# Mutating a minibinder against a polyketide cyclase/dehydrase/lipid transport protein

Our target is a polyketide cyclase/dehydrase/lipid transport protein from Rhodobacterales.

Target sequence: MKTVEIEHDYAVPAERLWALVTDYDALAVVMAGIVSFDGLPEGRTRTGQSFDLMVSLFGKLPPQPYHMEVVLCDDDAMVLRSSEKGAGVKSWEHCLTVTPTAQGSRLTDRIEIDAGWMTPIFARWAKFLYRARHKPRLRILGLDK

Starting binder: DDDERYFRFFYYIFTGNAGRFKNFDDLRRYLRRYLRYLRRYRRSGRLSEEERFQLDFVIDFTEEALEDLA

Structure prediction before any mutation:
């Protein structure tokens, strides 16, 4: 098992960043071209959501079943925790936090991954997936140049 | 089909066919050959904007994965 942690700063209030990162439609938009989803819930993440969906990489690979559970979505603390599995991963435990900063807000993605002996490859994949969300988020927030 | 070929590593990993690779030495040898193919394909000319984005992403991932396995 490996832990990956990625941080990104955004020049918007924490509340605006939190609304973006808890919106399932926004998730689909920020992953476009890398991961597509079939079966995401509508609206916002909420504690206790449990659902199966199909994920496809690069819009070209065969869809794979994926399971997602929202263990905690705390709007006051701005903490989202999910337990996920599928598409080659035994366990993908994701903790997302939003915190205010002097220049706006910070998103921290912490992921604990178990993919057996392939865990190092999936840990690198996680870094790429979460880094890839940054520029699309800047675009949505009107912060890109 | 070129699209299938430059995603072949991801096909093996994400469809549950990781058994294709015997150990880290085998994986490293495969990824080195795969990276050579990806770079050649990237230089092949008339790629769409989407193809360039995806191929650059896959090349960068493969390079960093090899560094992790070194």

Every structure and every effect on binding here is a computed prediction, presumably a reasonable guess, but never a measurement.

## Step 1: p.Leu27Phe+p.Phe61Tyr

We begin with the starting binder as our template. Its Leu27, in helix 2, touches target Trp117, Met118 and Ile121, while its Phe61, in helix 3, lies against target Arg124, Trp125 and Phe128.

In this variant, predicted recognition is far poorer than in the template. No reliable binding arrangement emerges. Both side chains grow, so crowding is plausible, but we cannot separate their effects.

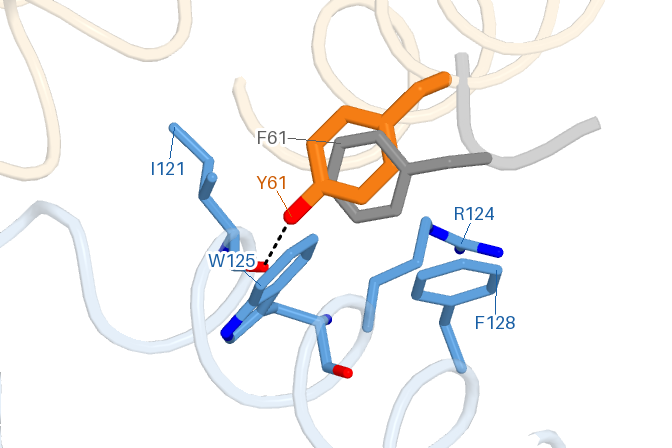
Here is p.Phe61Tyr, old side chain gray and new orange, with target Ile121, Arg124, Trp125 and Phe128 in blue. In every panel, a dashed line is a polar contact in that particular model; the text counts only contacts that most of the models share.

## Step 2: p.Phe14Val+p.Gln54Glu

Binder Phe14, in helix 1, contacts target Leu57, Ala87, Phe122 and Trp125. Binder Gln54, in helix 3, hydrogen-bonds to target Lys60 and the backbone of Gly33 and Phe58.

Against the template, this pair is predicted to make a poorer binder. Val14 reaches only target Leu57 and Gln64, while Glu54 trades those hydrogen bonds for a salt bridge to Lys60. Valine may be too small here.

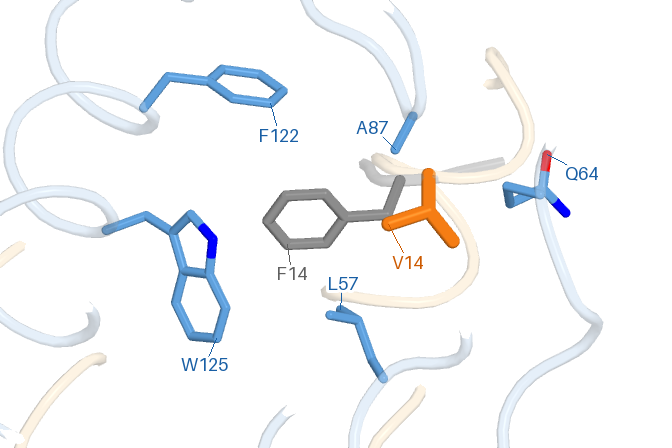
We see p.Phe14Val among target Leu57, Gln64, Ala87, Phe122 and Trp125.

## Step 3: p.Phe9Gln+p.Tyr11Phe+p.Phe57Ala+p.Asp68Leu

Binder Phe9 and Tyr11 touch target Ile121 and Pro62, respectively. Binder Phe57 nestles among target Ile34, Phe58, Trp125 and Phe128, and binder Asp68 pairs with target Arg124.

Here modelled binding is greatly diminished, and the binder's placement becomes uncertain. Losing two rings and a salt bridge probably removes too much support.

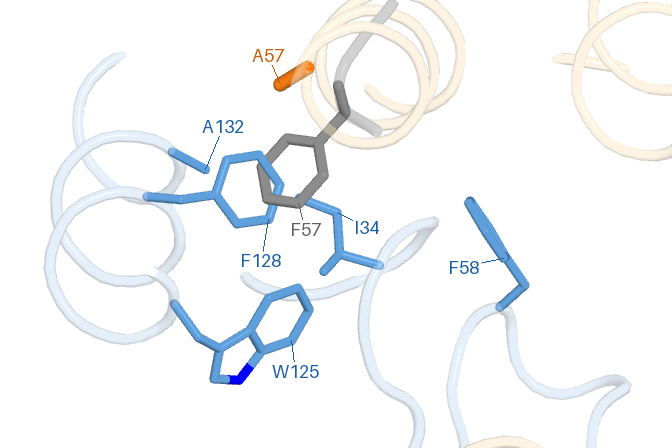
This is p.Phe57Ala beside target Ile34, Phe58, Trp125 and Phe128.

## Step 4: p.Asn23Met+p.Phe53Ser+p.Phe57Met+p.Phe61Val

The binder's loop residue Asn23 grazes target Trp117. Along helix 3, its Phe53 touches target Ile34, and its Phe57 and Phe61 share target Trp125 and Phe128.

In this variant, computed recognition falls far below the template's, with no trustworthy complex to inspect. Helix 3 presumably needs some of that aromatic surface.

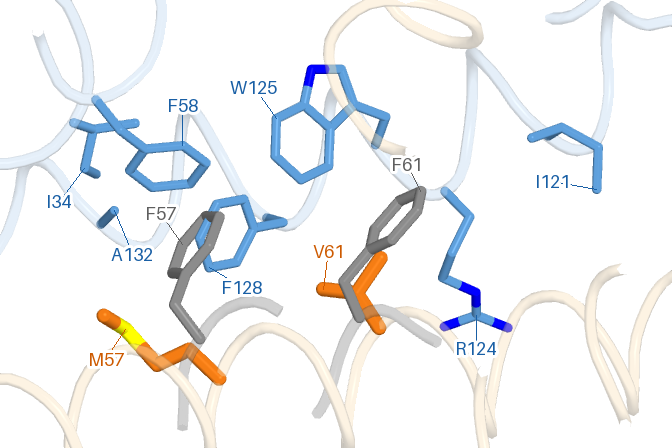
Both p.Phe57Met and p.Phe61Val appear with target Ile34, Phe58, Trp125 and Phe128.

## Step 5: p.Phe24Tyr+p.Val58Leu

Binder Phe24, in helix 2, rests on target Trp117 and Pro120. Binder Val58 meets target Phe58.

Against the template, the pair is predicted to leave binding about unchanged, so we keep neither. Tyr24's hydroxyl allows a hydrogen bond to the target's Trp117 backbone, but its Pro120 contact disappears, as does binder Leu27's contact with target Met118. Gains and losses may cancel.

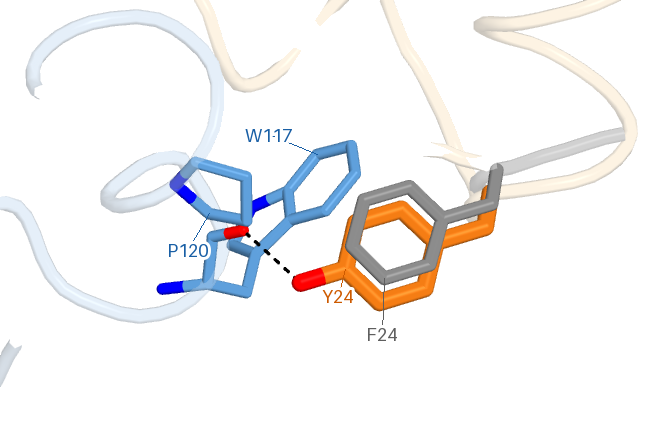
We see p.Phe24Tyr with target Trp117 and Pro120.

## Step 6: p.Phe7Leu+p.Ile13Met

In helix 1, binder Phe7 touches target Phe58, Lys60 and Leu61, and binder Ile13 touches target Met118.

Here predicted binding is enhanced, and this becomes our template. Leu7 keeps the same partners, Met13 reaches target Ile121 and Phe122, and binder Tyr6 gains a hydrogen bond to target Lys60. Flexible methionine may suit this hydrophobic patch, although either mutation could be responsible.

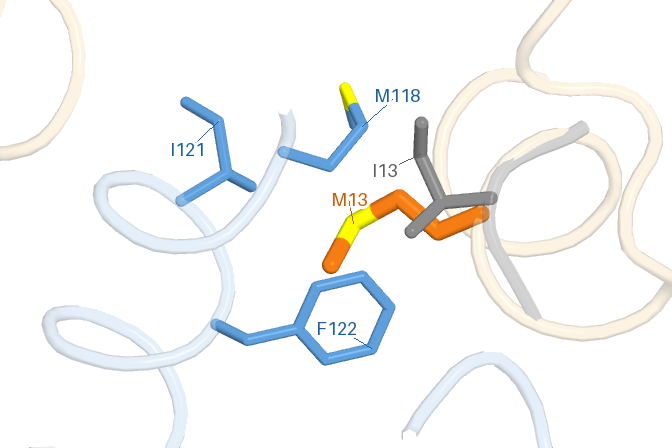
This is p.Ile13Met beside target Met118, Ile121 and Phe122.

## Step 7: p.Gln54Ile+p.Phe61Trp

Binder Gln54 hydrogen-bonds to target Lys60 and the Phe58 backbone. Binder Phe61 still faces target Arg124, Trp125 and Phe128.

In this variant, expected recognition is far poorer, and no convincing complex forms. Isoleucine's side chain cannot make hydrogen bonds, and tryptophan may not fit where phenylalanine does.

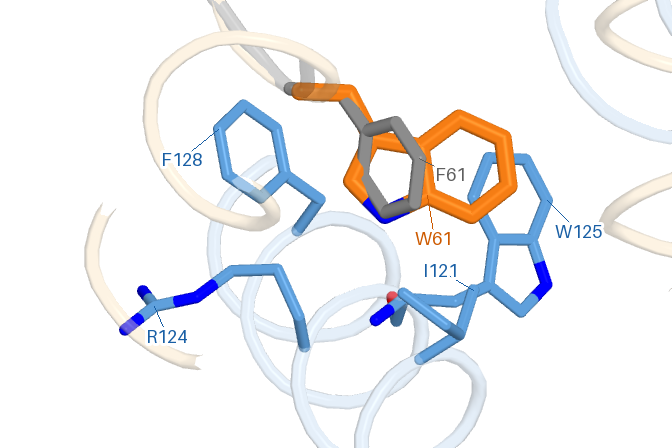
Laid onto the earlier design's pose, p.Phe61Trp appears with target Ile121, Arg124, Trp125 and Phe128.

## Step 8: p.Phe14Tyr+p.Phe24Tyr

Two binder rings gain hydroxyls: Phe14, against target Leu57, Ala87, Phe122 and Trp125, and Phe24, against target Trp117 and Pro120.

The pair is predicted to give a binder much like the template, which stays. Tyr14 hydrogen-bonds to the target backbone at Leu61, Pro62 and, through its own backbone, Gly88. Tyr24 again bonds to target Trp117. However, Tyr14 leaves target Phe122 and Trp125, perhaps offsetting those gains.

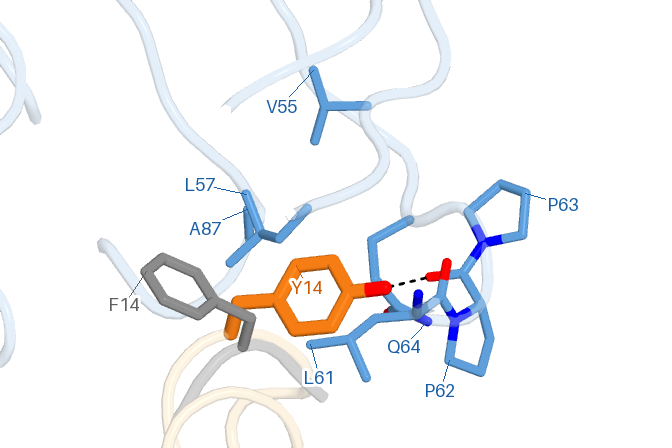
We see p.Phe14Tyr among target Leu57, Leu61, Pro62, Gln64 and Ala87.

## Step 9: p.Glu4Leu+p.Thr15Ser+p.Gln54Glu+p.Val58Ile

Binder Glu4 brushes target Lys60, and binder Thr15 touches target Gln64. Binder Gln54 and Val58 both meet target Phe58, with Gln54 also bonding to Lys60.

Here modelled binding is essentially unaffected, and the template stands. Leu4 leans on target Lys60, Glu54 forms a salt bridge with it, and Ile58 retains target Phe58. The lost backbone hydrogen bond at binder position 54 and Ser15's fainter contact may balance this.

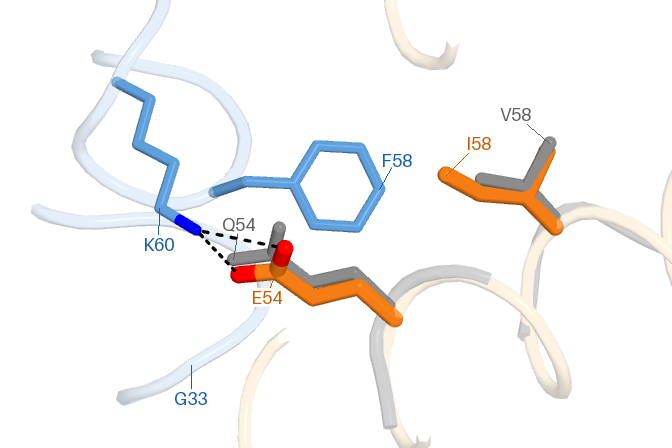
Both p.Gln54Glu and p.Val58Ile appear with target Gly33, Phe58 and Lys60.

## Step 10: p.Tyr11Asp+p.Thr15Ser+p.Ala18Thr+p.Phe24Tyr

Binder Tyr11, Thr15 and the loop's Ala18 touch target Pro62, Gln64 and Met118, respectively. Binder Phe24 meets target Trp117 and Pro120.

In this variant, predicted recognition improves, and all four mutations enter the template. Asp11 touches target Leu61, Ser15 skims target Gln64, Thr18 keeps target Met118, and Tyr24 bonds to the target's Trp117 backbone. That bond appears in earlier steps without net benefit, so the contacts don't clearly explain the gain.

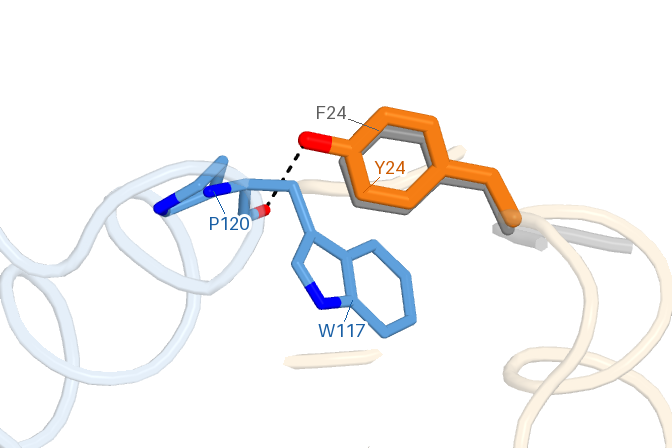
This is p.Phe24Tyr beside target Trp117 and Pro120.

## Step 11: p.Tyr6Trp+p.Ser15Thr+p.Phe57Met+p.Asp60Val

Binder Tyr6 hydrogen-bonds to target Lys60, and binder Ser15 skims target Gln64. Binder Phe57 contacts target Ile34, Phe58, Trp125 and Phe128, the last shared with binder Asp60.

Here computed binding is sharply diminished, leaving no dependable structure. The missing Phe57 ring is a likely cause, though the other mutations may contribute.

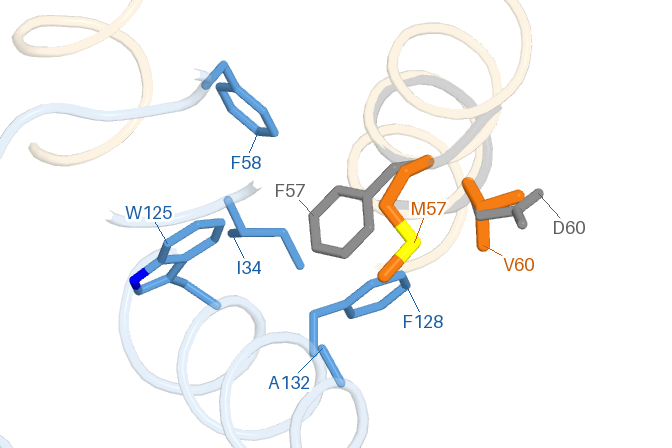
Laid onto the earlier design's pose, p.Phe57Met+p.Asp60Val appears with target Ile34, Phe58, Trp125 and Phe128.

## Step 12: p.Phe14Ile+p.Asn23Asp+p.Glu50Gln+p.Arg52Ala

Binder Phe14 touches target Leu57, Ala87, Phe122 and Trp125, and binder Asn23 grazes target Trp117. Binder Glu50 pairs with target Lys60, while binder Arg52 has no lasting target partner.

Against the template, this set is predicted to leave binding about level, and we set it aside. Ile14 contacts target Leu57, Leu61, Gln64 and Ala87 and bonds backbone to backbone with Gly88, while binder Met13 picks up target Trp125. That may compensate for the lost ring and salt bridge.

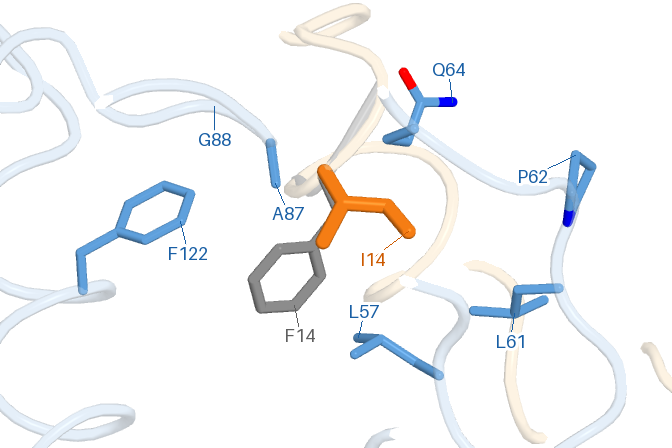
We see p.Phe14Ile among target Leu57, Leu61, Gln64, Ala87 and Gly88.

## Step 13: p.Phe9Tyr+p.Glu50Arg+p.Gln54Glu+p.Phe57Ile

Binder Phe9 touches target Ile121, binder Glu50 and Gln54 engage target Lys60, and binder Phe57 sits among target Ile34, Phe58, Trp125 and Phe128.

In this variant, predicted recognition is far poorer. Tyr9 keeps its partner and Glu54 pairs with target Lys60, but Arg50 brings positive charge near that lysine, and Ile57 misses target Trp125. Repulsion and thinner packing probably outweigh Arg50's new bond to the target's Phe58 backbone.

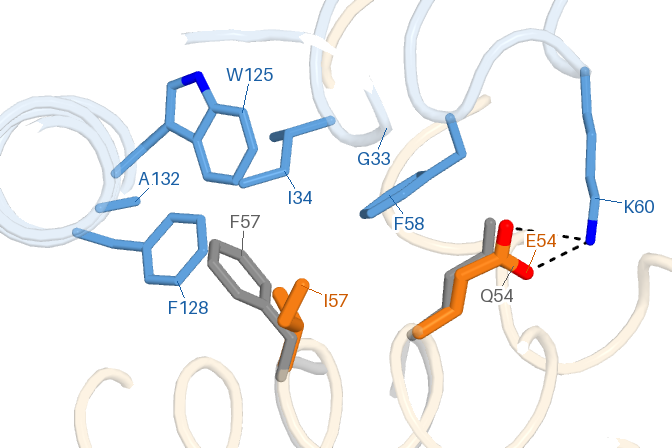
Both p.Gln54Glu and p.Phe57Ile appear with target Phe58, Lys60, Trp125 and Phe128.

## Step 14: p.Phe10Leu+p.Phe14Ile+p.Leu47Tyr+p.Glu50Gln

Binder Phe10 touches target Phe58 and, like binder Phe14, target Trp125. Binder Glu50 pairs with target Lys60, while the binder's loop residue Leu47 makes no consistent target contact.

Against the template, this set is predicted to make a much poorer binder, with no settled placement. Since Ile14 and Gln50 are tolerated in step 12, suspicion falls on losing Phe10, though Tyr47 or the combination could matter.

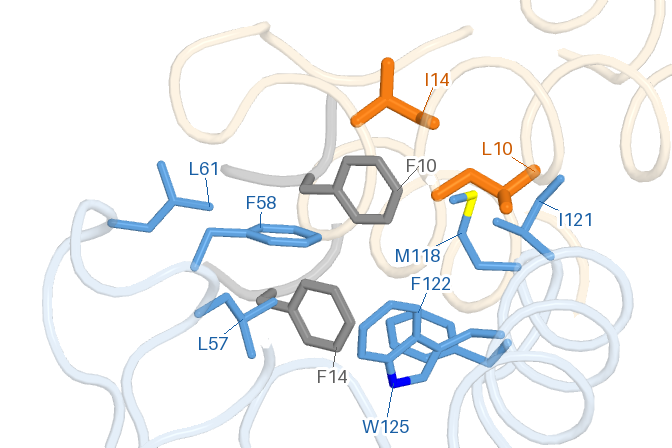
Laid onto the earlier design's pose, p.Phe10Leu+p.Phe14Ile appears with target Leu57, Phe58, Phe122 and Trp125.

## Step 15: p.Leu27Met+p.Leu31Tyr

In helix 2, binder Leu27 touches target Trp117 and Ile121, and binder Leu31 just reaches that same isoleucine.

Here expected binding is diminished. Yet Met27 adds target Met118, and Tyr31 settles against target Ile121. The contacts don't explain the loss; perhaps the leucines better support the binder's own fold.

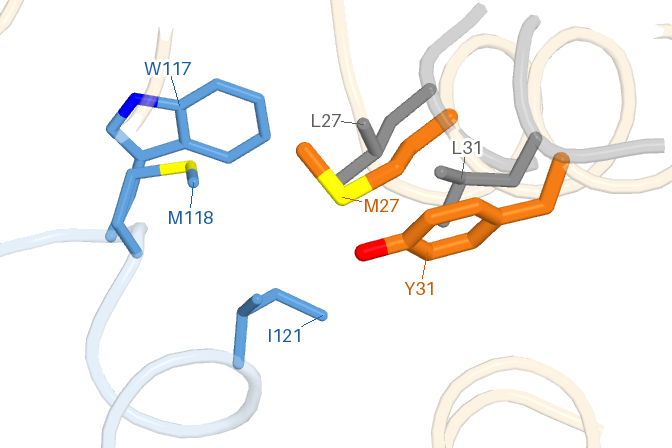
This is p.Leu27Met+p.Leu31Tyr beside target Trp117, Met118 and Ile121.

## Step 16: p.Phe14Ile+p.Gln54Glu

Binder Phe14 contacts target Leu57, Ala87, Phe122 and Trp125, and binder Gln54 bonds to target Lys60 and the Phe58 backbone.

In this variant, modelled recognition roughly equals that of the template, which we keep. Ile14 touches target Leu57, Gln64 and Ala87 and makes a backbone bond with Gly88. Glu54 pairs with target Lys60, and binder Met13 gains target Trp125. Comparison with step 2 suggests isoleucine fills this site better than valine, although the templates differ.

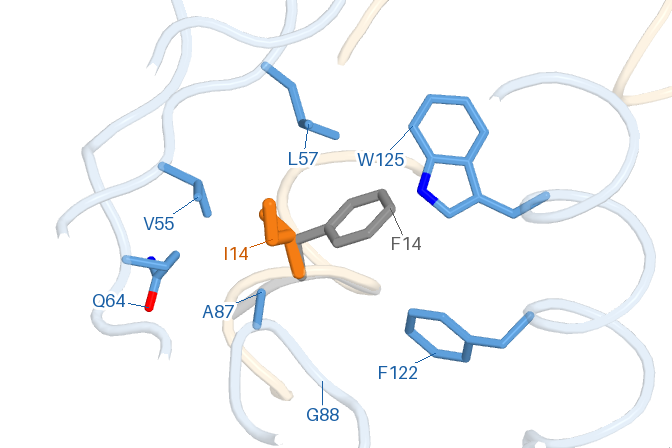
We see p.Phe14Ile among target Leu57, Gln64, Ala87, Gly88 and Trp125.

## What this target wants

The best predicted design comes from step 10 and carries p.Phe7Leu+p.Tyr11Asp+p.Ile13Met+p.Thr15Ser+p.Ala18Thr+p.Phe24Tyr. Its interface is confidently modelled, and it is expected to bind better than the start.

Final binder: DDDERYLRFFDYMFSGNTGRFKNYDDLRRYLRRYLRYLRRYRRSGRLSEEERFQLDFVIDFTEEALEDLA

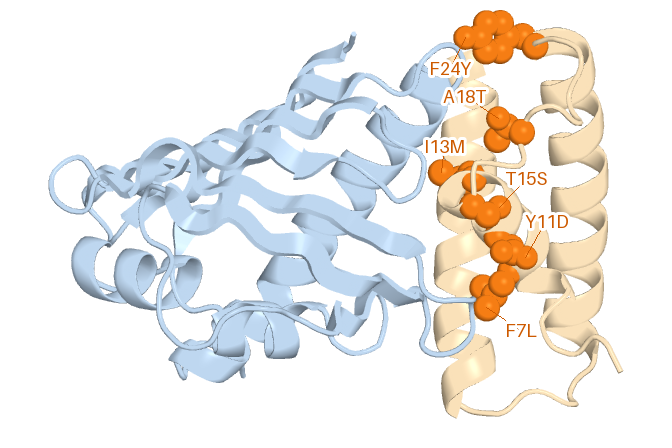
The whole final complex shows the target in pale blue, the binder in pale orange, and side chains that differ from the start as orange spheres.

The predictions favor phenylalanines at binder positions 10, 57 and 61, gathered around target Trp125 and its neighbors Phe58 and Phe128. Every variant replacing one fares far worse, though always alongside other mutations. Binder position 14 is more forgiving, apparently accepting phenylalanine, tyrosine or isoleucine.

Around that core, they favor binder Leu7 against target Phe58 and Leu61, and binder Met13, Tyr24 and Leu27 along the hydrophobic stretch from target Trp117 to Phe122. At the edges, the favored design offers acidic or polar partners: binder Tyr6, Glu50 and Gln54 for target Lys60, with glutamate also tolerated at 54, and binder Glu64 and Asp68 for target Arg124, with Glu64 also reaching target Arg131.

They argue against shrinking the core rings, enlarging binder Phe61, going as small as valine at binder position 14, or placing positive charge beside target Lys60.